Designing a minibinder against Hsp15

The target is the ribosome-associated heat shock protein Hsp15 from Verrucomicrobiota.

Target sequence: MTARLDKWLWAVRLFKTRGLAADAIRAGTVEINARPAKPAREVHAGETVTVQQGLVLRTLRVVGTPVSRVGAKLVPDYCTDLTPESEFEKVRLQRMQQVQVRAKGSGRPTKRERREVDRLFE

Starting binder: SRERLLYLLDIVLYYLNEGYDGPYEALGIDPDVDPDDSEPSPSATPAEIAAFYQYRKYYRYYKQIMRALAQ

Predicted complex (target, then binder):
Amino acid sequence: MTARLDKWLWAVRLFKTRGLAADAIRAGTVEINARPAKPAREVHAGETVTVQQGLVLRTLRVVGTPVSRVGAKLVPDYCTDLTPESEFEKVRLQRMQQVQVRAKGSGRPTKRERREVDRLFE
Amino acid sequence: SRERLLYLLDIVLYYLNEGYDGPYEALGIDPDVDPDDSEPSPSATPAEIAAFYQYRKYYRYYKQIMRALAQ
């Protein structure tokens, strides 16, 4: 069973919607086997997918292609996270070194960061 | 710059993925439909309505960031 790359990314819960996944692929933030891809690219077990999720560069191995979006507990049956620990440490430090420092490098933006985004895009 | 866009994306992804503690399906979010073309769930509480519009706002920011990264 094969699946489109955009569907697979949504199905393994890397993106909340297929539209977000498709946009990320078109933006060049998703690669498969170290090459840019189109959203309709078919995904097969054994392939390597990289996803730039904000500051985090995730590296994933395709284990399987579920028919639909799976519950979080089932994700490891279809997707192995190969992201090195050094990537997560790098990102933690980046979040702490921002002008608007996040507590312990957490993913939760500060109020100032939220206001900055709102100002830039409104 | 790409670095700045990825920083902004890091913020925006939080609100898209973690901005509501409850089930996103209860907001009326359909993974196959652009939220600009959708409405809050008919049974949504005031809090769920607010969460729907927060999601739609950050979805628009996401699209702008992704367009910029694609250039």

All structures and effects on binding described here are computed by a model rather than measured.

1. What does L13→E/L16→M/Y24→F do to the starting binder, our first baseline? In its first helix, L13 rests on target Q53, L16 on target L20 and Y24 on target K16.

Prediction: The variant ranks worse and is set aside. The model cannot place it reliably, so contacts offer no explanation, and no single mutation can be blamed.

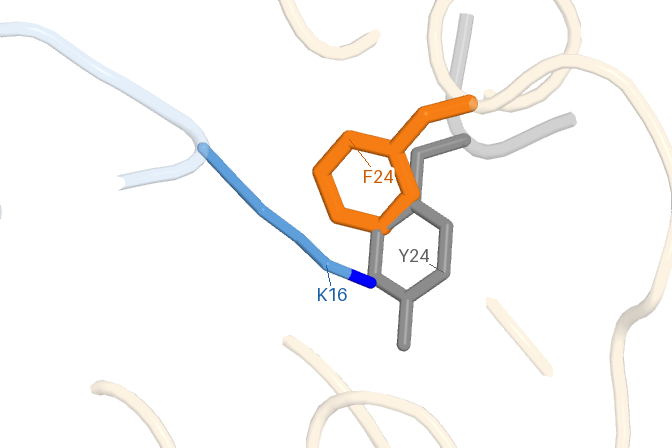
Binder Y24→F beside target K16, with the old side chain in gray, the new one in orange and the target in blue. Only one of the repeated predictions is pictured each time, with dashes for its possible hydrogen bonds; some don't hold up in repeat predictions, and the text doesn't count them.

2. How does L9→Q/I11→L/L16→S/Y58→L fare? Binder L9 touches target G54, I11 meets target P109, E113 and V117, and L16 meets target L20. From the second helix, Y58 hydrogen-bonds to target R114 and D118.

Prediction: Predicted affinity falls, and the baseline stays. No dependable binding geometry emerges. Making two contacting leucines polar may cost hydrophobic packing, though the other mutations could also contribute.

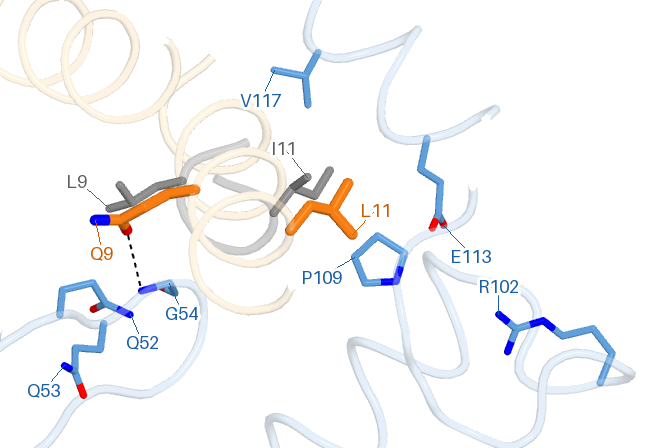
Binder I11→L and L9→Q, with target G54, P109, E113 and V117.

3. What follows from L6→V/Y58→F? Binder L6 lies against target Q52, and Y58 carries the hydroxyl that bonds to target R114 and D118.

Prediction: By the model, this variant is far less likely to bind, and it is dropped. Its placement is uncertain. Valine has a shorter reach and phenylalanine lacks the hydroxyl, but the effects of these seemingly conservative changes cannot be separated.

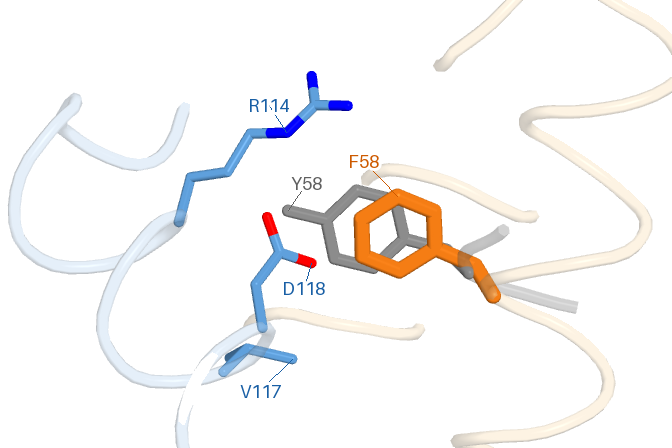
Binder Y58→F near target R114, V117 and D118.

4. What about Y7→F/Y58→M? Binder Y7 lies against target Q98 and E113, hydrogen-bonding to the latter, while Y58 bonds to target R114 and D118.

Prediction: Predicted binding is improved, and this becomes the baseline. F7 keeps both neighbours without the hydrogen bond, and M58 leans on target R114. Binder L16 loses target L20, and Y62 loses target D23 and A24. These changes are mostly losses and do not explain the gain.

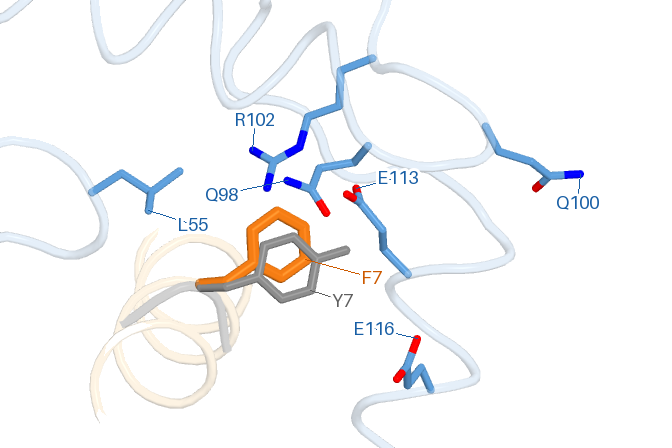
Binder Y7→F among target Q98, E113 and E116.

5. Where does F7→Y/V33→D/Y61→R/Q64→R lead? Binder F7 touches target Q98 and E113, while loop residue V33 has no steady partner. Y61 lies along target V117, D118, F121 and E122, hydrogen-bonding to both acids, and Q64 meets target F121.

Prediction: Predicted affinity rises, and all four mutations carry forward. R61 forms a salt bridge with target D118 and stays against F121, which R64 only grazes. Y7 touches target Q98 and L120, binder I11 moves to target Q98 and V101, and D33 remains free. Arginine plausibly suits position 61 because it offers a charged tip to the acid and a hydrocarbon stem to the ring.

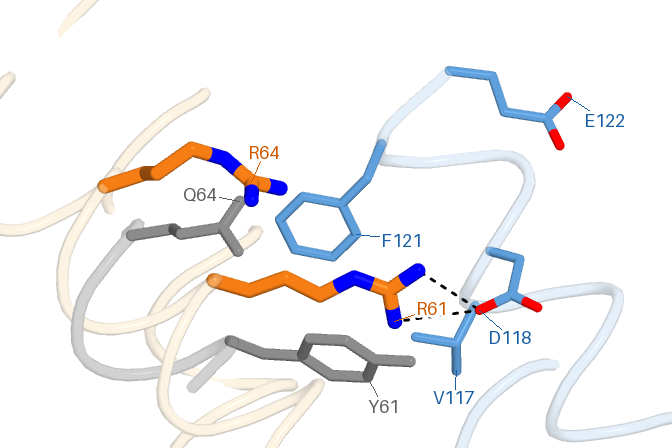
Binder Y61→R and Q64→R facing target V117, D118, F121 and E122.

6. How does the new baseline respond to L13→R/R64→I/A70→Q? Binder L13 contacts target Q53, R64 brushes target F121, and A70 sits against target A27.

Prediction: The design ranks far worse and is discarded. With no trustworthy complex, the cause is open. Position 13 has now been charged in two unfavorable variants, hinting that it prefers a nonpolar side chain.

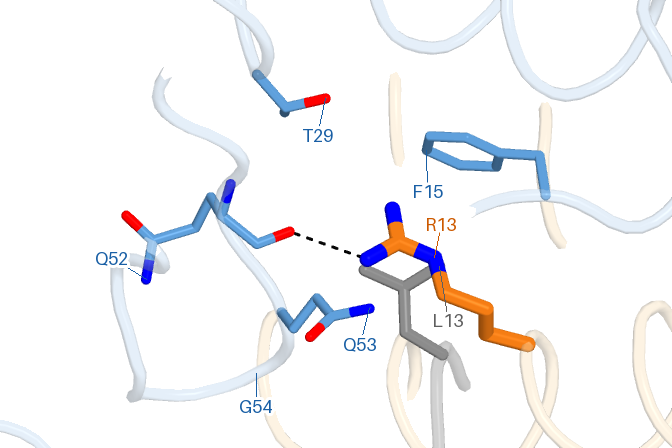
Binder L13→R near target F15, Q52, Q53 and G54.

7. What is the effect of L6→K/Y7→F/L9→Y/M66→W? Binder L6 meets target Q52, Y7 target Q98 and L120, and L9 target G54. M66 fits against target A24, A27 and T29.

Prediction: Predicted affinity is much lower, so the baseline holds. The model finds no convincing arrangement. Large rings at 9 and 66 might crowd the target's surface, where small residues allow a close approach. F7 was tolerated in trial 4, making it a weaker suspect.

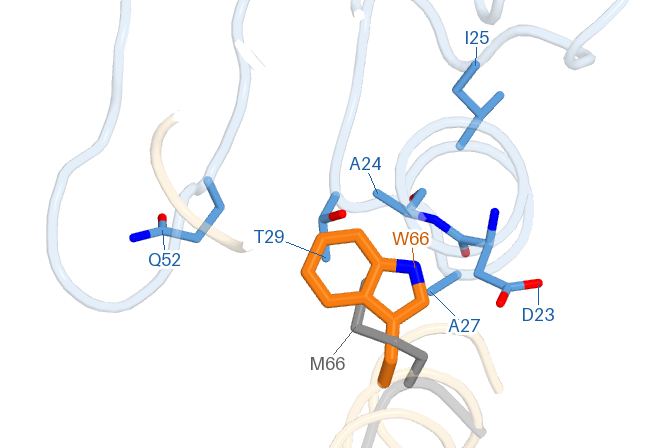
Binder M66→W, overlaid on the baseline pose, near target D23, A24, A27 and T29.

8. What happens with G22→A/S38→V/R61→Y? Binder G22 and S38 have no lasting target contacts, whereas R61 pairs with target D118 and touches F121.

Prediction: Predicted binding is reduced, and nothing is kept. A22 and V38 make no steady contacts either. Y61 touches target V117, D118 and F121, with a hydrogen bond replacing the salt bridge. Losing that charge pair is a likely cause, although the other mutations could affect the binder's fold.

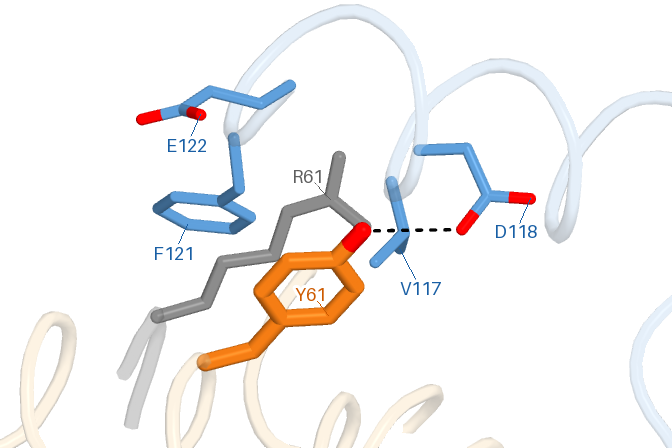
Binder R61→Y beside target V117, D118, F121 and E122.

9. How does L9→S/D32→Q compare with the baseline? Binder L9 covers target G54, and loop residue D32 just reaches target R18.

Prediction: Predicted affinity falls sharply, and the pair is rejected. S9 has no steady contact, and Q32 only skims target W10 and R18. Binder D10 also loses its hydrogen bond to the backbone of target L55. Glycine leaves backbone exposed, so a leucine lying over it may help hold this stretch in place.

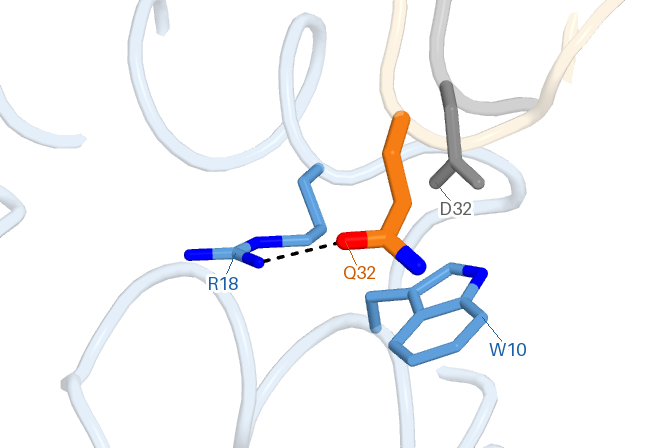
Binder D32→Q near target W10 and R18.

10. What comes of R61→Y/R64→Q, which restores two starting residues? Binder R61 forms the salt bridge to target D118, and both arginines reach target F121, R64 only lightly.

Prediction: This version ranks worse, so the arginines stay. Y61 hydrogen-bonds to target D118, and Q64 settles against target F121. Together with trial 8, this suggests that a positive charge at 61 serves better than an aromatic ring, though neither trial changes that position alone.

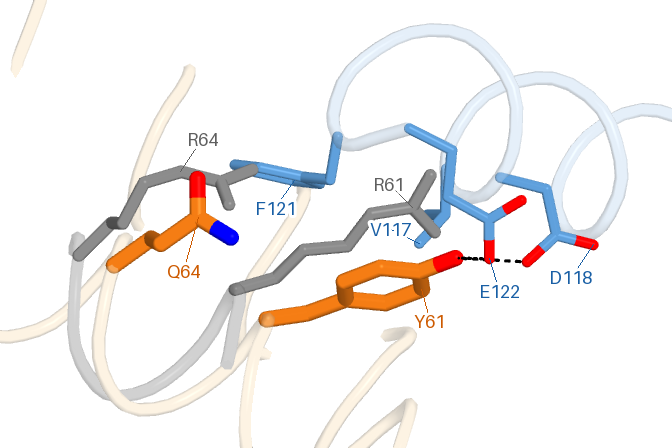
Binder R61→Y and R64→Q opposite target V117, D118, F121 and E122.

11. What does P23→Y/P31→I/M58→Y bring? Binder P23 has no regular target partner, loop residue P31 touches target T17, and M58 now rests on target V117.

Prediction: Predicted affinity is much higher, giving a new baseline with a shifted pose. Y58 keeps target V117 and regains hydrogen bonds to R114 and D118. I31 stays on target T17, and Y23 makes no steady contact. Binder R4 pairs with target E116, and Y7 bonds to target E113. The restored polar network may help, but Y58 was given up in the favorable trial 4, so replacing the prolines may matter too.

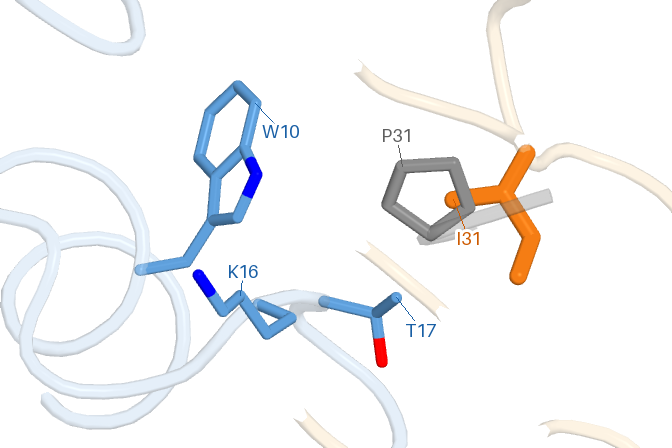
Binder P31→I near target W10, K16 and T17.

12. How does Y7→I/I31→M/R61→P/K63→G turn out? Binder Y7 touches target Q98 and bonds to E113 and E116, while I31 meets target T17. R61 and K63 form salt bridges with target D118 and D23, respectively.

Prediction: It ranks far worse, leaving the baseline in place. The binder shifts, I7 loses contact, and both salt bridges vanish. M31 reaches target K16 and R69, P61 meets target L120 and F121, and G63 grazes target T29. Besides removing charges, proline and glycine probably destabilize the second helix.

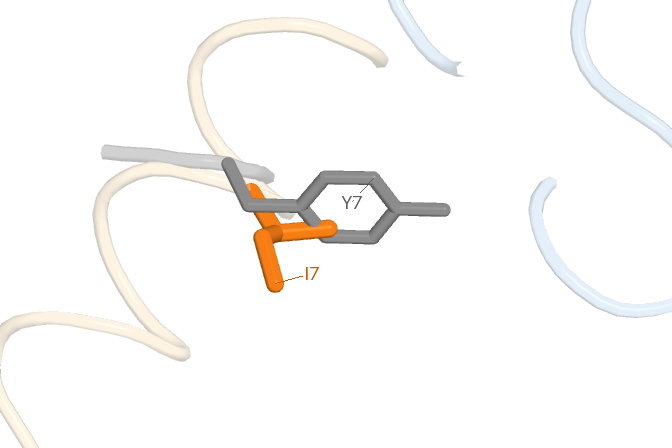
Binder Y7→I, with the old binder overlaid on the new pose and no target residue near enough to draw.

13. What results from D10→N/I31→H/Y55→E? Binder D10 lies against target G54 and L55, bonds to the L55 backbone, and pairs with target R95 and R102. I31 touches target T17, while Y55 brushes target T17 and L20.

Prediction: Predicted binding is greatly reduced, and the variant is dropped. N10 stays against target G54 and L55 but loses the hydrogen bond and both salt bridges. H31 makes a backbone hydrogen bond to target G19, and E55 pairs with target K16. Asparagine has aspartate's size without its charge, so the lost attraction to the arginines is the leading suspect.

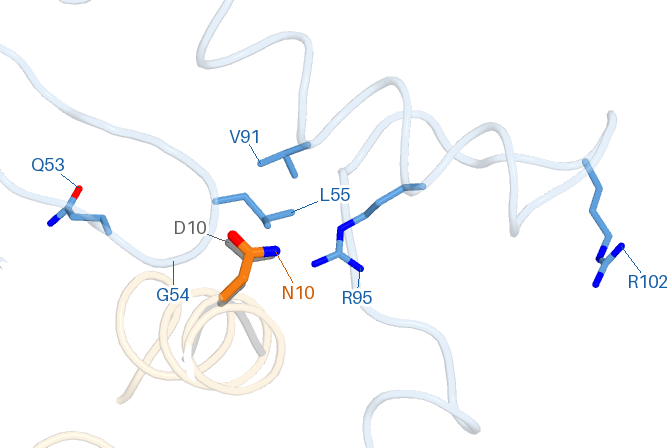
Binder D10→N among target G54, L55, R95 and R102.

14. Where does Y14→D/E18→Y/I31→T/R61→N rank? Binder Y14 lies along target G107, R108 and P109, hydrogen-bonding to R108, which also pairs with binder E18. I31 meets target T17, and R61 engages target V117, D118 and F121.

Prediction: It ranks far worse than the baseline, which stands. D14 turns to target R102 and the backbone of G105 and G107, and Y18 touches target G105. T31 hardly reaches target T17, while N61 meets target V117 and L120. These contacts apparently cannot make up for releasing target R108 and D118.

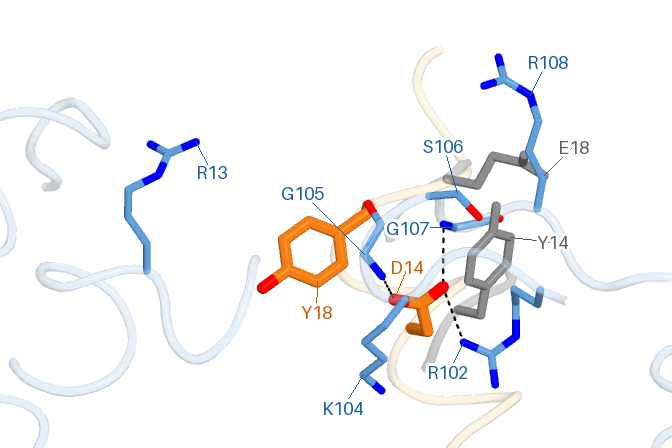
Binder Y14→D and E18→Y near target R102, G105, G107 and R108.

15. What does the model make of R2→P/Y15→I/R61→Q? Binder R2 skims target G28, Y15 lies against target P109 and R114, and R61 pairs with target D118.

Prediction: The model finds binding much less likely, and none of these is retained. The variant cannot be positioned with confidence. Losing the ring at 15 or the charge at 61 could be responsible.

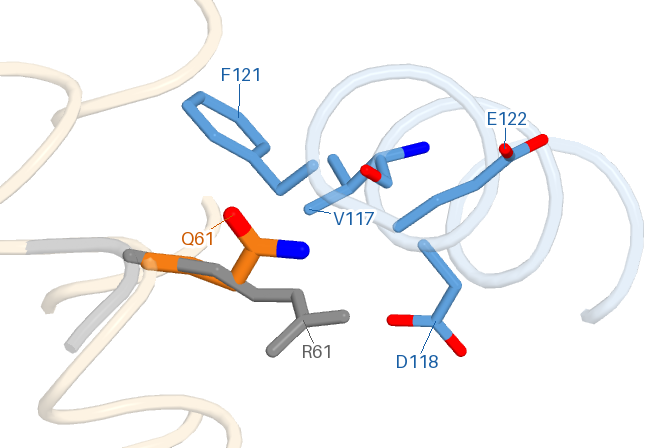
Binder R61→Q, overlaid on the baseline pose, near target V117, D118, F121 and E122.

16. How does Y20→E/Y55→L perform? Binder Y20 rests against target K16, and Y55 lightly contacts target T17 and L20.

Prediction: Predicted affinity falls steeply, and the baseline is unchanged. E20 scarcely reaches target K16, and L55 has no steady partner. Binder D21 gains a salt bridge to target R13, but R4 loses its own to target E116, and L16 leaves target L20. The tyrosines may support packing, and an acid placed near a lysine does not guarantee a salt bridge.

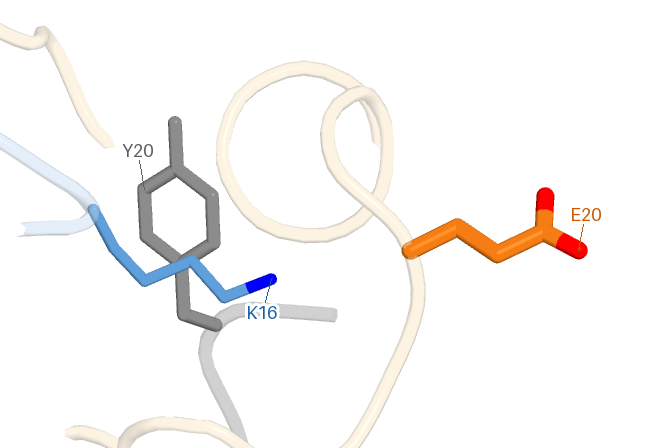
Binder Y20→E beside target K16, with the old binder overlaid on the new pose.

The best design comes from trial 11. It differs from the start by P23→Y/P31→I/V33→D/Y61→R/Q64→R, ranks far better, and has a confidently predicted interface.

Final binder: SRERLLYLLDIVLYYLNEGYDGYYEALGIDIDDDPDDSEPSPSATPAEIAAFYQYRKYYRRYKRIMRALAQ

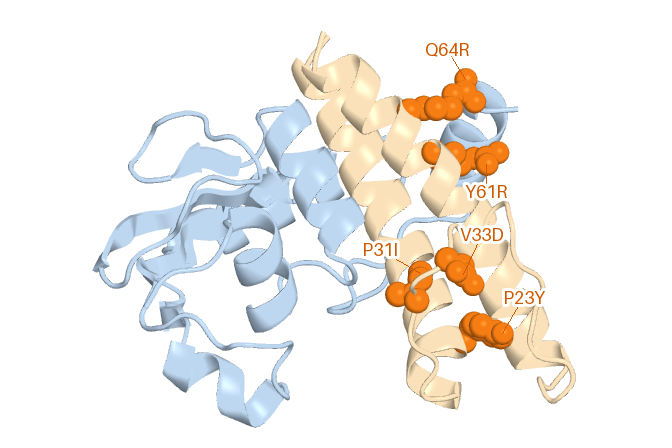
The final complex, with the target in pale blue, the binder in pale orange and side chains that differ from the start as orange spheres.

On the binder's first helix, the predictions favor aspartate at 10 for target R95 and R102, beside a leucine at 9 covering target G54. Nonpolar residues at 6, 11, 13 and 16 supply further packing. Tyrosines at 14 and 15 and glutamate at 18 engage the target loop around R108 and P109, while tyrosine at 20 meets target K16. Position 7 appears to suit an aromatic ring near target Q98 and E113.

On the second helix, they favor arginine at 61 for target D118 and F121, lysine at 63 for target D23, and methionine at 66 against target A24 and A27. Tyrosine at 58 links target R114 and D118, although methionine is tolerated there.

Because every trial combines mutations, these preferences are inferences. The predictions argue against neutralizing binder positions 10 and 61, making the contacting leucines polar, removing the first helix's interface rings, adding bulk at 9 and 66, or putting proline and glycine into the second helix.